Redesigning a nanobody against an L-PSP family endoribonuclease

The target is an endoribonuclease L-PSP family protein from Asticcacaulis biprosthecium, possibly one domain of it. The binder is a nanobody of 124 residues.

Target sequence: MLFVSGQVPQEGDVIPPDYEGQYRLAWKNVERQLHAAGMSFDNLVKATIYLSDRSLIAQSKGLRASILGERTPAITIVIVGIYDERWLLEIEAVAAA

Starting nanobody: EVQLVESGGGLVQPGGSLRLSCAASGRTSSIYAQGWYRQAPGKGRELVAGIWRRNKYTGYADSVKGRFTISRDNAKNTLYLQMNSLRPEDTAVYYCAFYERRKSKSTLKFYGYWGQGTLVTVSS

In silico complex, binder last:
């Protein structure tokens, strides 16, 4: 069982300024952690998506499906303050082989 | 409402330099982030450089670090990208984008504004 600590929407110095860009990058970072453990999104069983504002829920429409396809991990979405004011979301996950 | 017009693209030899400009018109007081993106033929659009909260934070894609510099002139309402040591792989249509964030009735809303793009070709 793999526990993926919170992945933020940043790569090096780059933080996408738009929500979709951040959403895709945070998931890309989750995927990188899965790949490093010999896994993929096929092994994803649970994800918690932390959002900095409630209005981002509606703005997420279609984005998760475009990334995860037909996969149906358990998803929890929580509205919270996030450590860096530039980050609009953070994703932690659990995967199993 | 914000309108953006890019300029400064063109044909340049490898090793050369170009300065892209993005002139903004309309209300920009609620802009929180600005960036330059590029799209090469057959590829997706990628963020090249970003500037957040009026120069407080800047960031660059690894492929352009040390060669490109993003800057903003607040008096002219213009975003710049200075591109040095250009390479053939920098050939792309370059777009500027401004991102607005407003809170209305306790709801945070995001708006993205894009220019039409300016072509940069790096070739002998």
């Amino acid at each position: 069982m793999l526990f993926v600590s919170g992945q933020v929407p940043q790569e090096g110095d780059v933080i996408p300024p738009d929500y979709e860009g951040q959403y895709r990058l945070a998931w890309k970072n989750v995927e990188r952690q899965l790949h490093a453990a010999g896994m993929s999104f096929d092994n994803l069983v649970k994800a918690t998506i932390y959002l900095s504002d409630r209005s981002l829920i509606a703005q997420s429409k279609g984005l998760r499906a475009s990334i995860l396809g037909e996969r149906t991990p358990a998803i929890t979405i929580v509205i919270v303050g996030i450590y860096d004011e530039r980050w609009l979301l953070e994703i932690e996950a659990v995967a199993a082989a | 409402e914000v309108q953006l017009v890019e300029s400064g693209g063109g044909l340049v030899q490898p090793g050369g330099s170009l300065r892209l400009s993005c002139a903004a018109s309309g209300r920009t007081s609620s802009i929180y982030a600005q960036g330059w993106y590029r799209q090469a033929p057959g590829k997706g659009r990628e963020l090249v450089a970003g500037i957040w909260r009026r120069n407080k934070y800047t960031g660059y894609a690894d492929s352009v670090k040390g060669r490109f510099t993003i800057s903003r002139d607040n008096a002219k309402n213009t975003l710049y990208l200075q591109m040095n040591s250009l390479r053939p792989e920098d050939t792309a249509v370059y777009y500027c984008a401004f991102y607005e964030r407003r809170k209305s009735k306790s709801t945070l809303k995001f708006y993205g504004y894009w220019g039409q793009g300016t072509l940069v070709t790096v070739s002998s």

The target site includes a loop stretch from Gln10 to Asp18, the loop residues Asp53, Arg86 and Leu88, and the helical residues Tyr19, Ser55, Leu56 and Gln59. Numbering runs sequentially along each chain and follows no antibody scheme. Nothing here is measured in a laboratory: all structures and outcomes are computed predictions. Each step is compared with the baseline, the best design up to that point.

Step 1. Under A33I/G59F/F110L, predicted binding to the target is worse. The replacements enlarge the binder's Ala33 in CDR1 and Gly59 in CDR2, and remove an aromatic ring from CDR3. Neither the starting design nor the variant can be placed reliably on the target, so contacts offer no explanation.

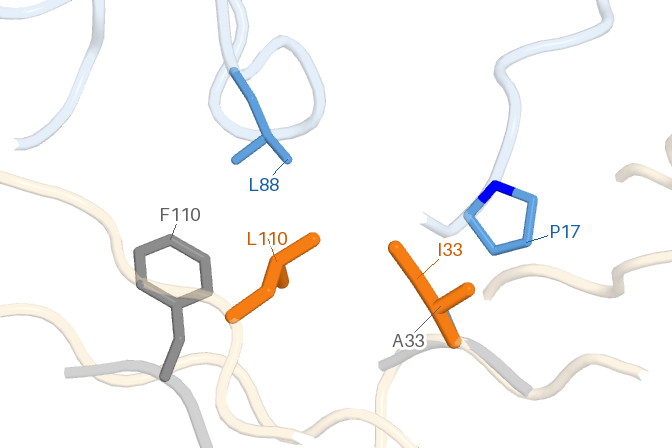
F110L and A33I near target Pro17 and Leu88, with the old binder laid onto the new pose, old side chains in gray, new ones in orange and target residues in blue. The close-ups each come from a single predicted structure, whose polar contacts are dashed; the text follows the consensus of the predictions, so the two can differ.

Step 2. Against the target, the Y57V variant is predicted to perform worse than the baseline. Valine lacks both the ring and the hydroxyl of this CDR2 tyrosine. The placement remains uncertain, but because the replacement stands alone, it suggests that one or both features matter.

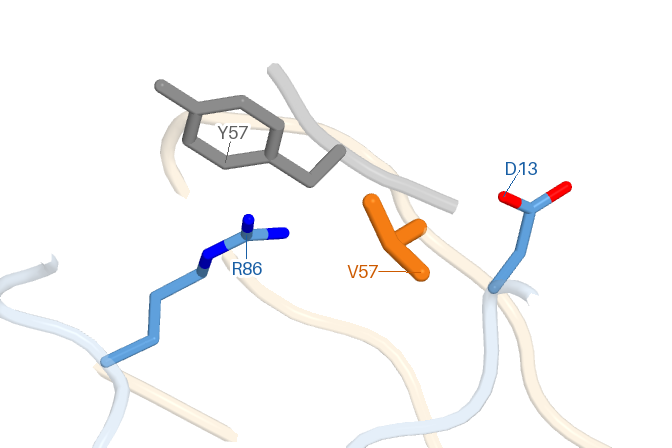
Y57V with target Asp13 and Arg86.

Step 3. Incorporating Y32V/A33G/R53L is expected to reduce affinity. The binder loses a ring and a methyl group in CDR1 and a positive charge in CDR2. With no dependable model of the complex, the loss cannot be traced to any one of them.

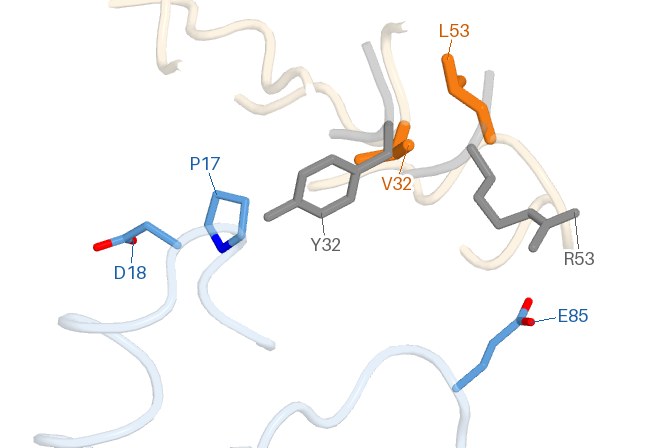
Y32V and R53L with target Pro17, Asp18 and Glu85.

Step 4. Our model estimates that Y32W/W52E/R53V diminishes binding. The CDR1 ring grows, while CDR2 exchanges a large aromatic side chain for an acid and again loses its Arg53. The binder still has no clear position on the target, and the starting design remains the baseline.

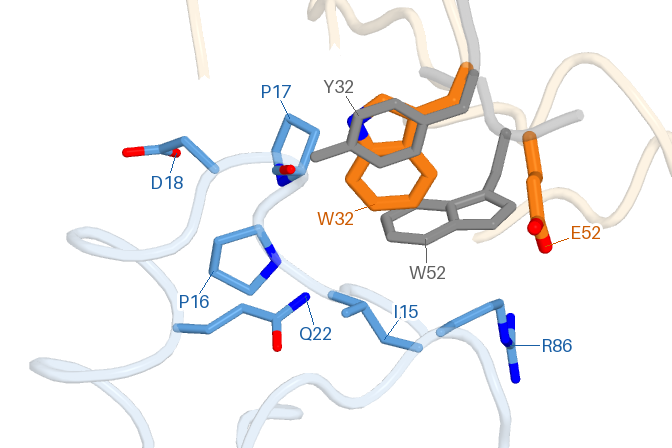
W52E and Y32W with target Ile15, Pro16, Pro17, Asp18 and Arg86.

Step 5. Under Y99W/L108Y, predicted binding is essentially unaffected. Both replacements put larger side chains into CDR3, and neither is kept. A tie between two designs that cannot be reliably docked says little about the room available at either position.

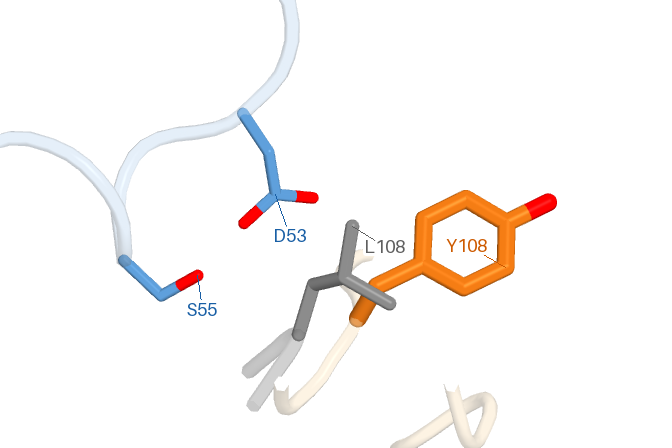
L108Y with target Asp53 and Ser55.

Step 6. Against the target, the F110N variant is predicted to fall below the baseline. A hydrophobic ring in CDR3 becomes a small polar amide. There are no trustworthy contacts to compare, but this single replacement hints that the binder needs a large nonpolar side chain here.

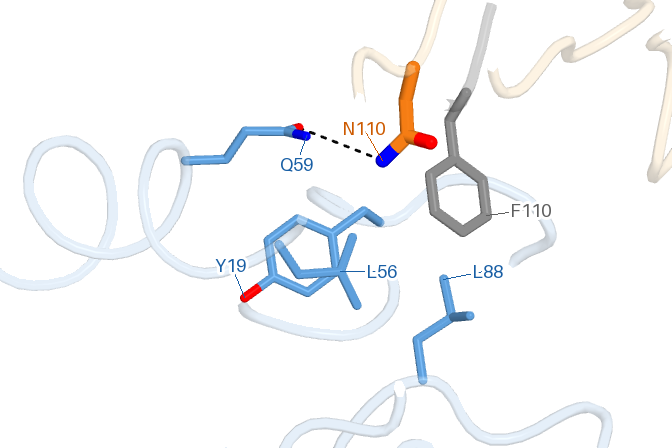
F110N with target Tyr19, Leu56, Gln59 and Leu88.

Step 7. Incorporating R54K/R102Y/K103R is expected to boost affinity, and the variant becomes the baseline. The binder now takes up a defined position, with its CDR3 Arg103 forming a salt bridge to target Asp53. Its Lys54 in CDR2 and Tyr102 in CDR3 make no lasting contact with the target. Arginine's flat, charged tip pairs well with a carboxylate, which makes K103R a plausible contributor, although no variant separates it from the other replacements.

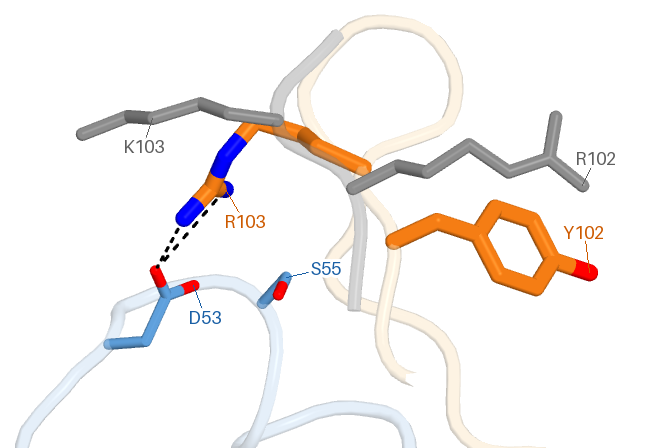
K103R and R102Y with target Asp53 and Ser55.

Step 8. Our model estimates that R101K/S106G boosts binding, and both CDR3 replacements are carried forward. The binder's Arg101 only grazes target Glu85 and Leu88, and Lys101 gives up even that. Its Gly106 brushes target Ser55, as the serine did. These contacts do not explain the gain; glycine may let the loop bend more comfortably, but that is conjecture.

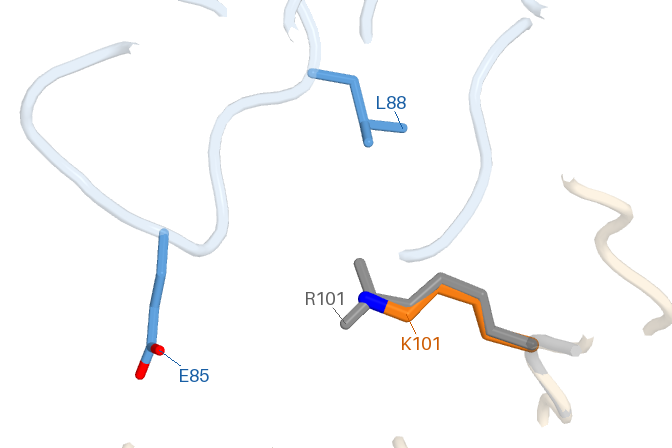
R101K with target Glu85 and Leu88.

Step 9. Under A33I/Y99K/L108Y, predicted binding is far worse. In the baseline, the binder's Ala33 lies at the edge of target Pro17, and its Tyr99 rests against target Pro17 and Asp18. Its Leu108 lies against target Asp53 and hydrogen bonds through its backbone to target Ser55 and Gln59. The variant loses this defined placement. Lysine cannot offer proline a flat ring, and the two bulkier side chains may crowd the interface, but the causes cannot be separated. L108Y was also part of the tie in step 5, when there was no settled interface to disturb.

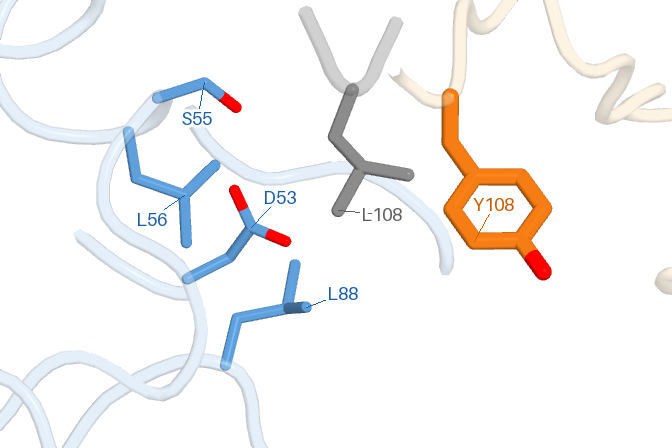
L108Y with target Asp53, Ser55, Leu56 and Leu88, the variant laid onto the earlier design's pose.

Step 10. Against the target, the W52Y variant is predicted to outperform the baseline, and it is kept. In CDR2, the binder's Trp52 rests on target Ile15. Tyr52 keeps that contact, extends to Pro17, and hydrogen bonds to the target backbone at Ile15 and Pro16. The gain comes even though target Glu85 loses its salt bridge with binder Lys56 and its hydrogen bond and packing with binder Tyr57. The smaller ring may fit this loop better, with the hydroxyl a possible further help.

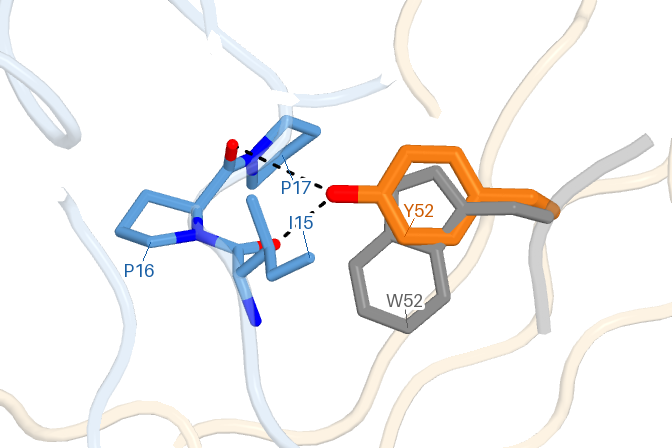
W52Y with target Ile15, Pro16 and Pro17.

Step 11. Incorporating Q34M/Y52F/E100S is expected to reduce affinity sharply. Without the hydroxyl, the binder's Phe52 loses the hydrogen bonds to the target backbone and the contact with Pro17, lying instead against target Ile15 and Arg86. Binder positions 34 in CDR1 and 100 in CDR3 have no consistent target contact before or after, yet the wider interface shifts. The framework residues Tyr37 and Leu47 now meet target Pro17, and Tyr37 hydrogen bonds to target Asp18. Meanwhile, binder Tyr32 leaves target Pro17, binder Thr107 leaves target Ser55, and binder Leu108 loses its backbone bond to target Gln59. The replacements outside the interface may alter how the loops are held, so the loss cannot simply be assigned to Y52F.

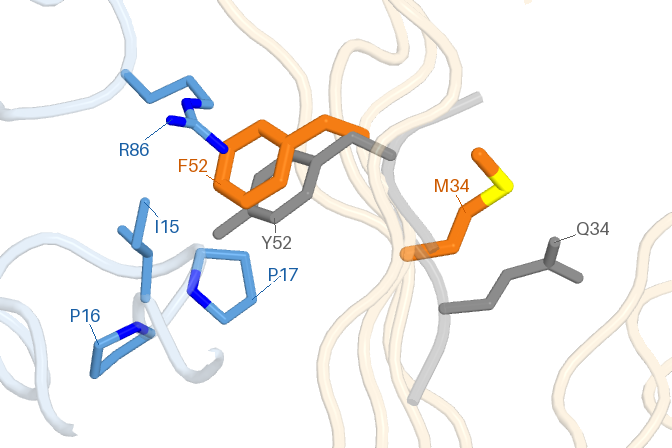
Y52F and Q34M with target Ile15, Pro16, Pro17 and Arg86.

Step 12. Our model estimates that Y57L/L108M greatly diminishes binding. The binder's Tyr57 hydrogen bonds to the backbone of target Asp13 and lies against target Arg86. Its Leu108 nestles against target Asp53 and Leu56, with its backbone bonded to target Ser55 and Gln59. The variant can no longer be placed with confidence. Leucine at 57, like valine in step 2, supplies neither a hydroxyl nor an aromatic face for the arginine, though the more flexible methionine at 108 may share the blame.

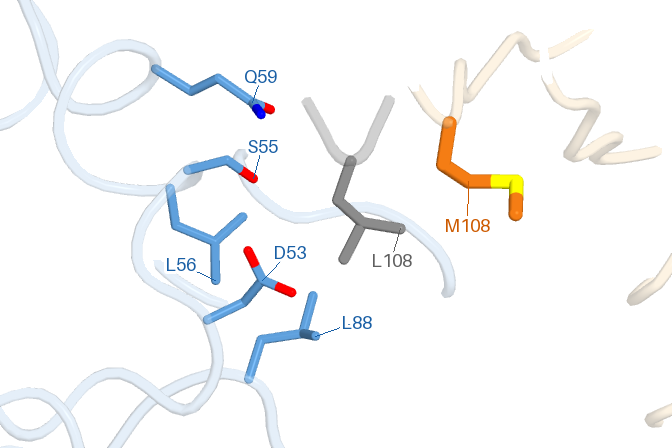
L108M with target Asp53, Ser55, Leu56, Gln59 and Leu88, the variant laid onto the earlier design's pose.

Step 13. Under G59R/G106R/F110V, predicted binding is much worse. The binder's Gly59 skims target Asp13 and Val14, its Gly106 skims target Ser55, and its Phe110 sits against target Asp18, Tyr19 and Leu88. After the replacements, no reliable arrangement remains. Long arginines may not fit where glycines approach the target, and valine is probably too short to cover the ring's patch. The latter reading agrees with the losses in steps 1 and 6, although only step 6 changes Phe110 alone.

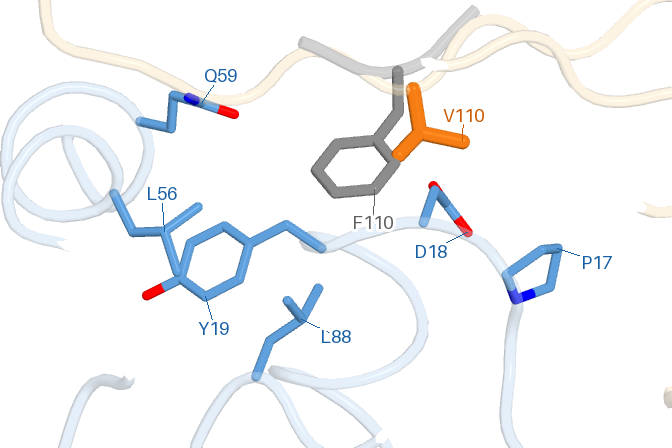
F110V with target Asp18, Tyr19 and Leu88 among its neighbors, the variant laid onto the earlier design's pose.

Step 14. Against the target, the N55D variant is predicted to perform on par with the baseline, and it is not kept. The binder's Asn55 in CDR2 lightly contacts target Glu85 and Arg86, whereas Asp55 holds on to neither. Target Glu85 gains a salt bridge with binder Arg53 and a hydrogen bond with binder Tyr57, while binder Tyr52 loses its bond to the backbone of target Pro16. These changes may roughly cancel.

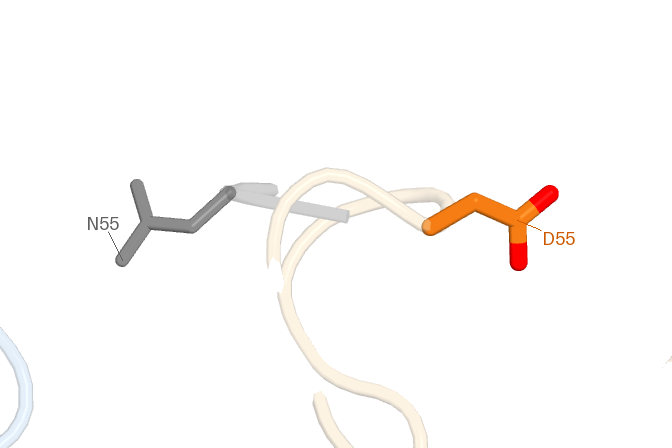
N55D with the old binder laid onto the new pose and no target residue close enough to be drawn.

Step 15. Incorporating Y52F/N55D/K56G is expected to boost affinity, and the variant becomes the baseline. The binder's Phe52 again trades the tyrosine's backbone hydrogen bonds and Pro17 contact for a place against target Ile15 and Arg86. This time, binder Asp55 forms a salt bridge with that arginine, and binder Tyr57 gains a hydrogen bond to target Gln10 and packing against Ile15. Binder position 56 has no stable target contact as either lysine or glycine. Since N55D alone is neutral, its setting seems to matter: glycine may free the loop, or remove a competing positive charge, so that the acid can reach target Arg86. The result also indicates that the hydroxyl at 52 is dispensable in this combination.

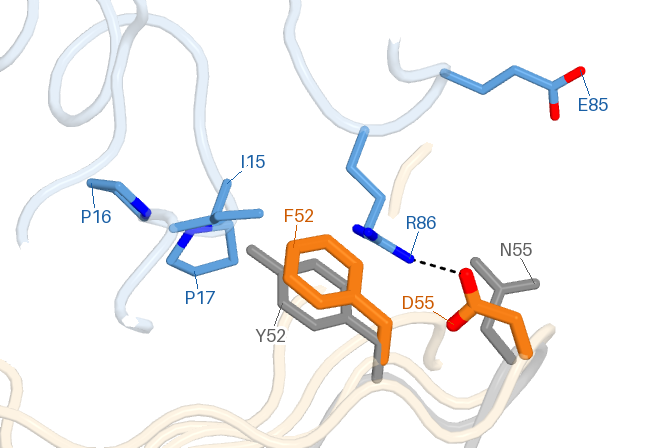
Y52F and N55D with target Ile15, Pro16, Pro17, Glu85 and Arg86.

Step 16. Our model estimates that S30G/S104I leaves binding about the same. Neither binder position, 30 in CDR1 or 104 in CDR3, engages the target consistently before or after. That probably explains the tolerance, and the baseline stands.

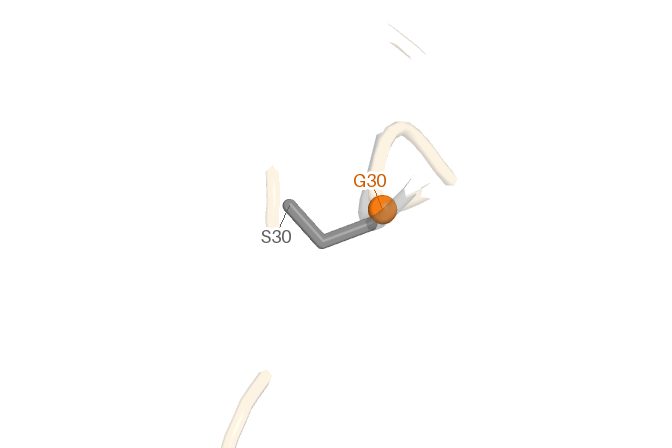
S30G with no target residue close enough to be drawn.

The best design is that of step 15, which differs from the start by W52F/R54K/N55D/K56G/R101K/R102Y/K103R/S106G. It is predicted to bind far better than the starting nanobody, although its modelled interface is only moderately certain.

Final nanobody: EVQLVESGGGLVQPGGSLRLSCAASGRTSSIYAQGWYRQAPGKGRELVAGIFRKDGYTGYADSVKGRFTISRDNAKNTLYLQMNSLRPEDTAVYYCAFYEKYRSKGTLKFYGYWGQGTLVTVSS

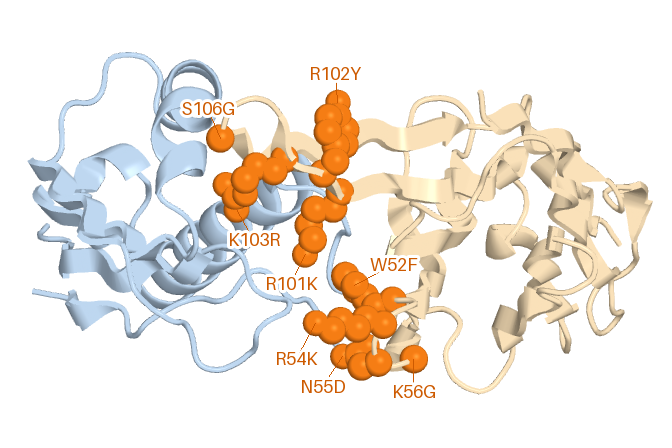
The whole final complex, with the target in pale blue, the binder in pale orange and side chains that differ from the start as orange spheres.

For this target, the predictions favor aromatic rings along the exposed loop. Binder Tyr32 and Tyr99 cover target Pro17, with Tyr32 also bonding to its backbone, while binder Phe52 and Tyr57 lie against target Ile15 and Arg86. Position 52 does well with a single ring, tyrosine or phenylalanine depending on its neighbors. Position 57 appears to need tyrosine, whose hydrogen bonds reach target Gln10 and the backbone of Asp13. In CDR3, the predictions favor Phe110 against target Asp18, Tyr19 and Leu88, and Thr107 and Leu108 beside target Ser55 and Asp53, with the Leu108 backbone bonded to target Ser55 and Gln59.

Complementary charges complete the modelled interface: binder Arg103 pairs with target Asp53, and binder Asp55, in the company of Phe52 and Gly56, pairs with target Arg86. The framework adds Lys65 opposite target Asp13 and Leu47 against target Val14. The predictions argue most directly against removing the rings at binder positions 57 and 110. On the weaker evidence of combined replacements, they also discourage losing the rings at 32 and 99, replacing Leu108, changing Gln34 and Glu100 together, or adding bulk at 33, 59 and 106, where small binder residues pass close to the target.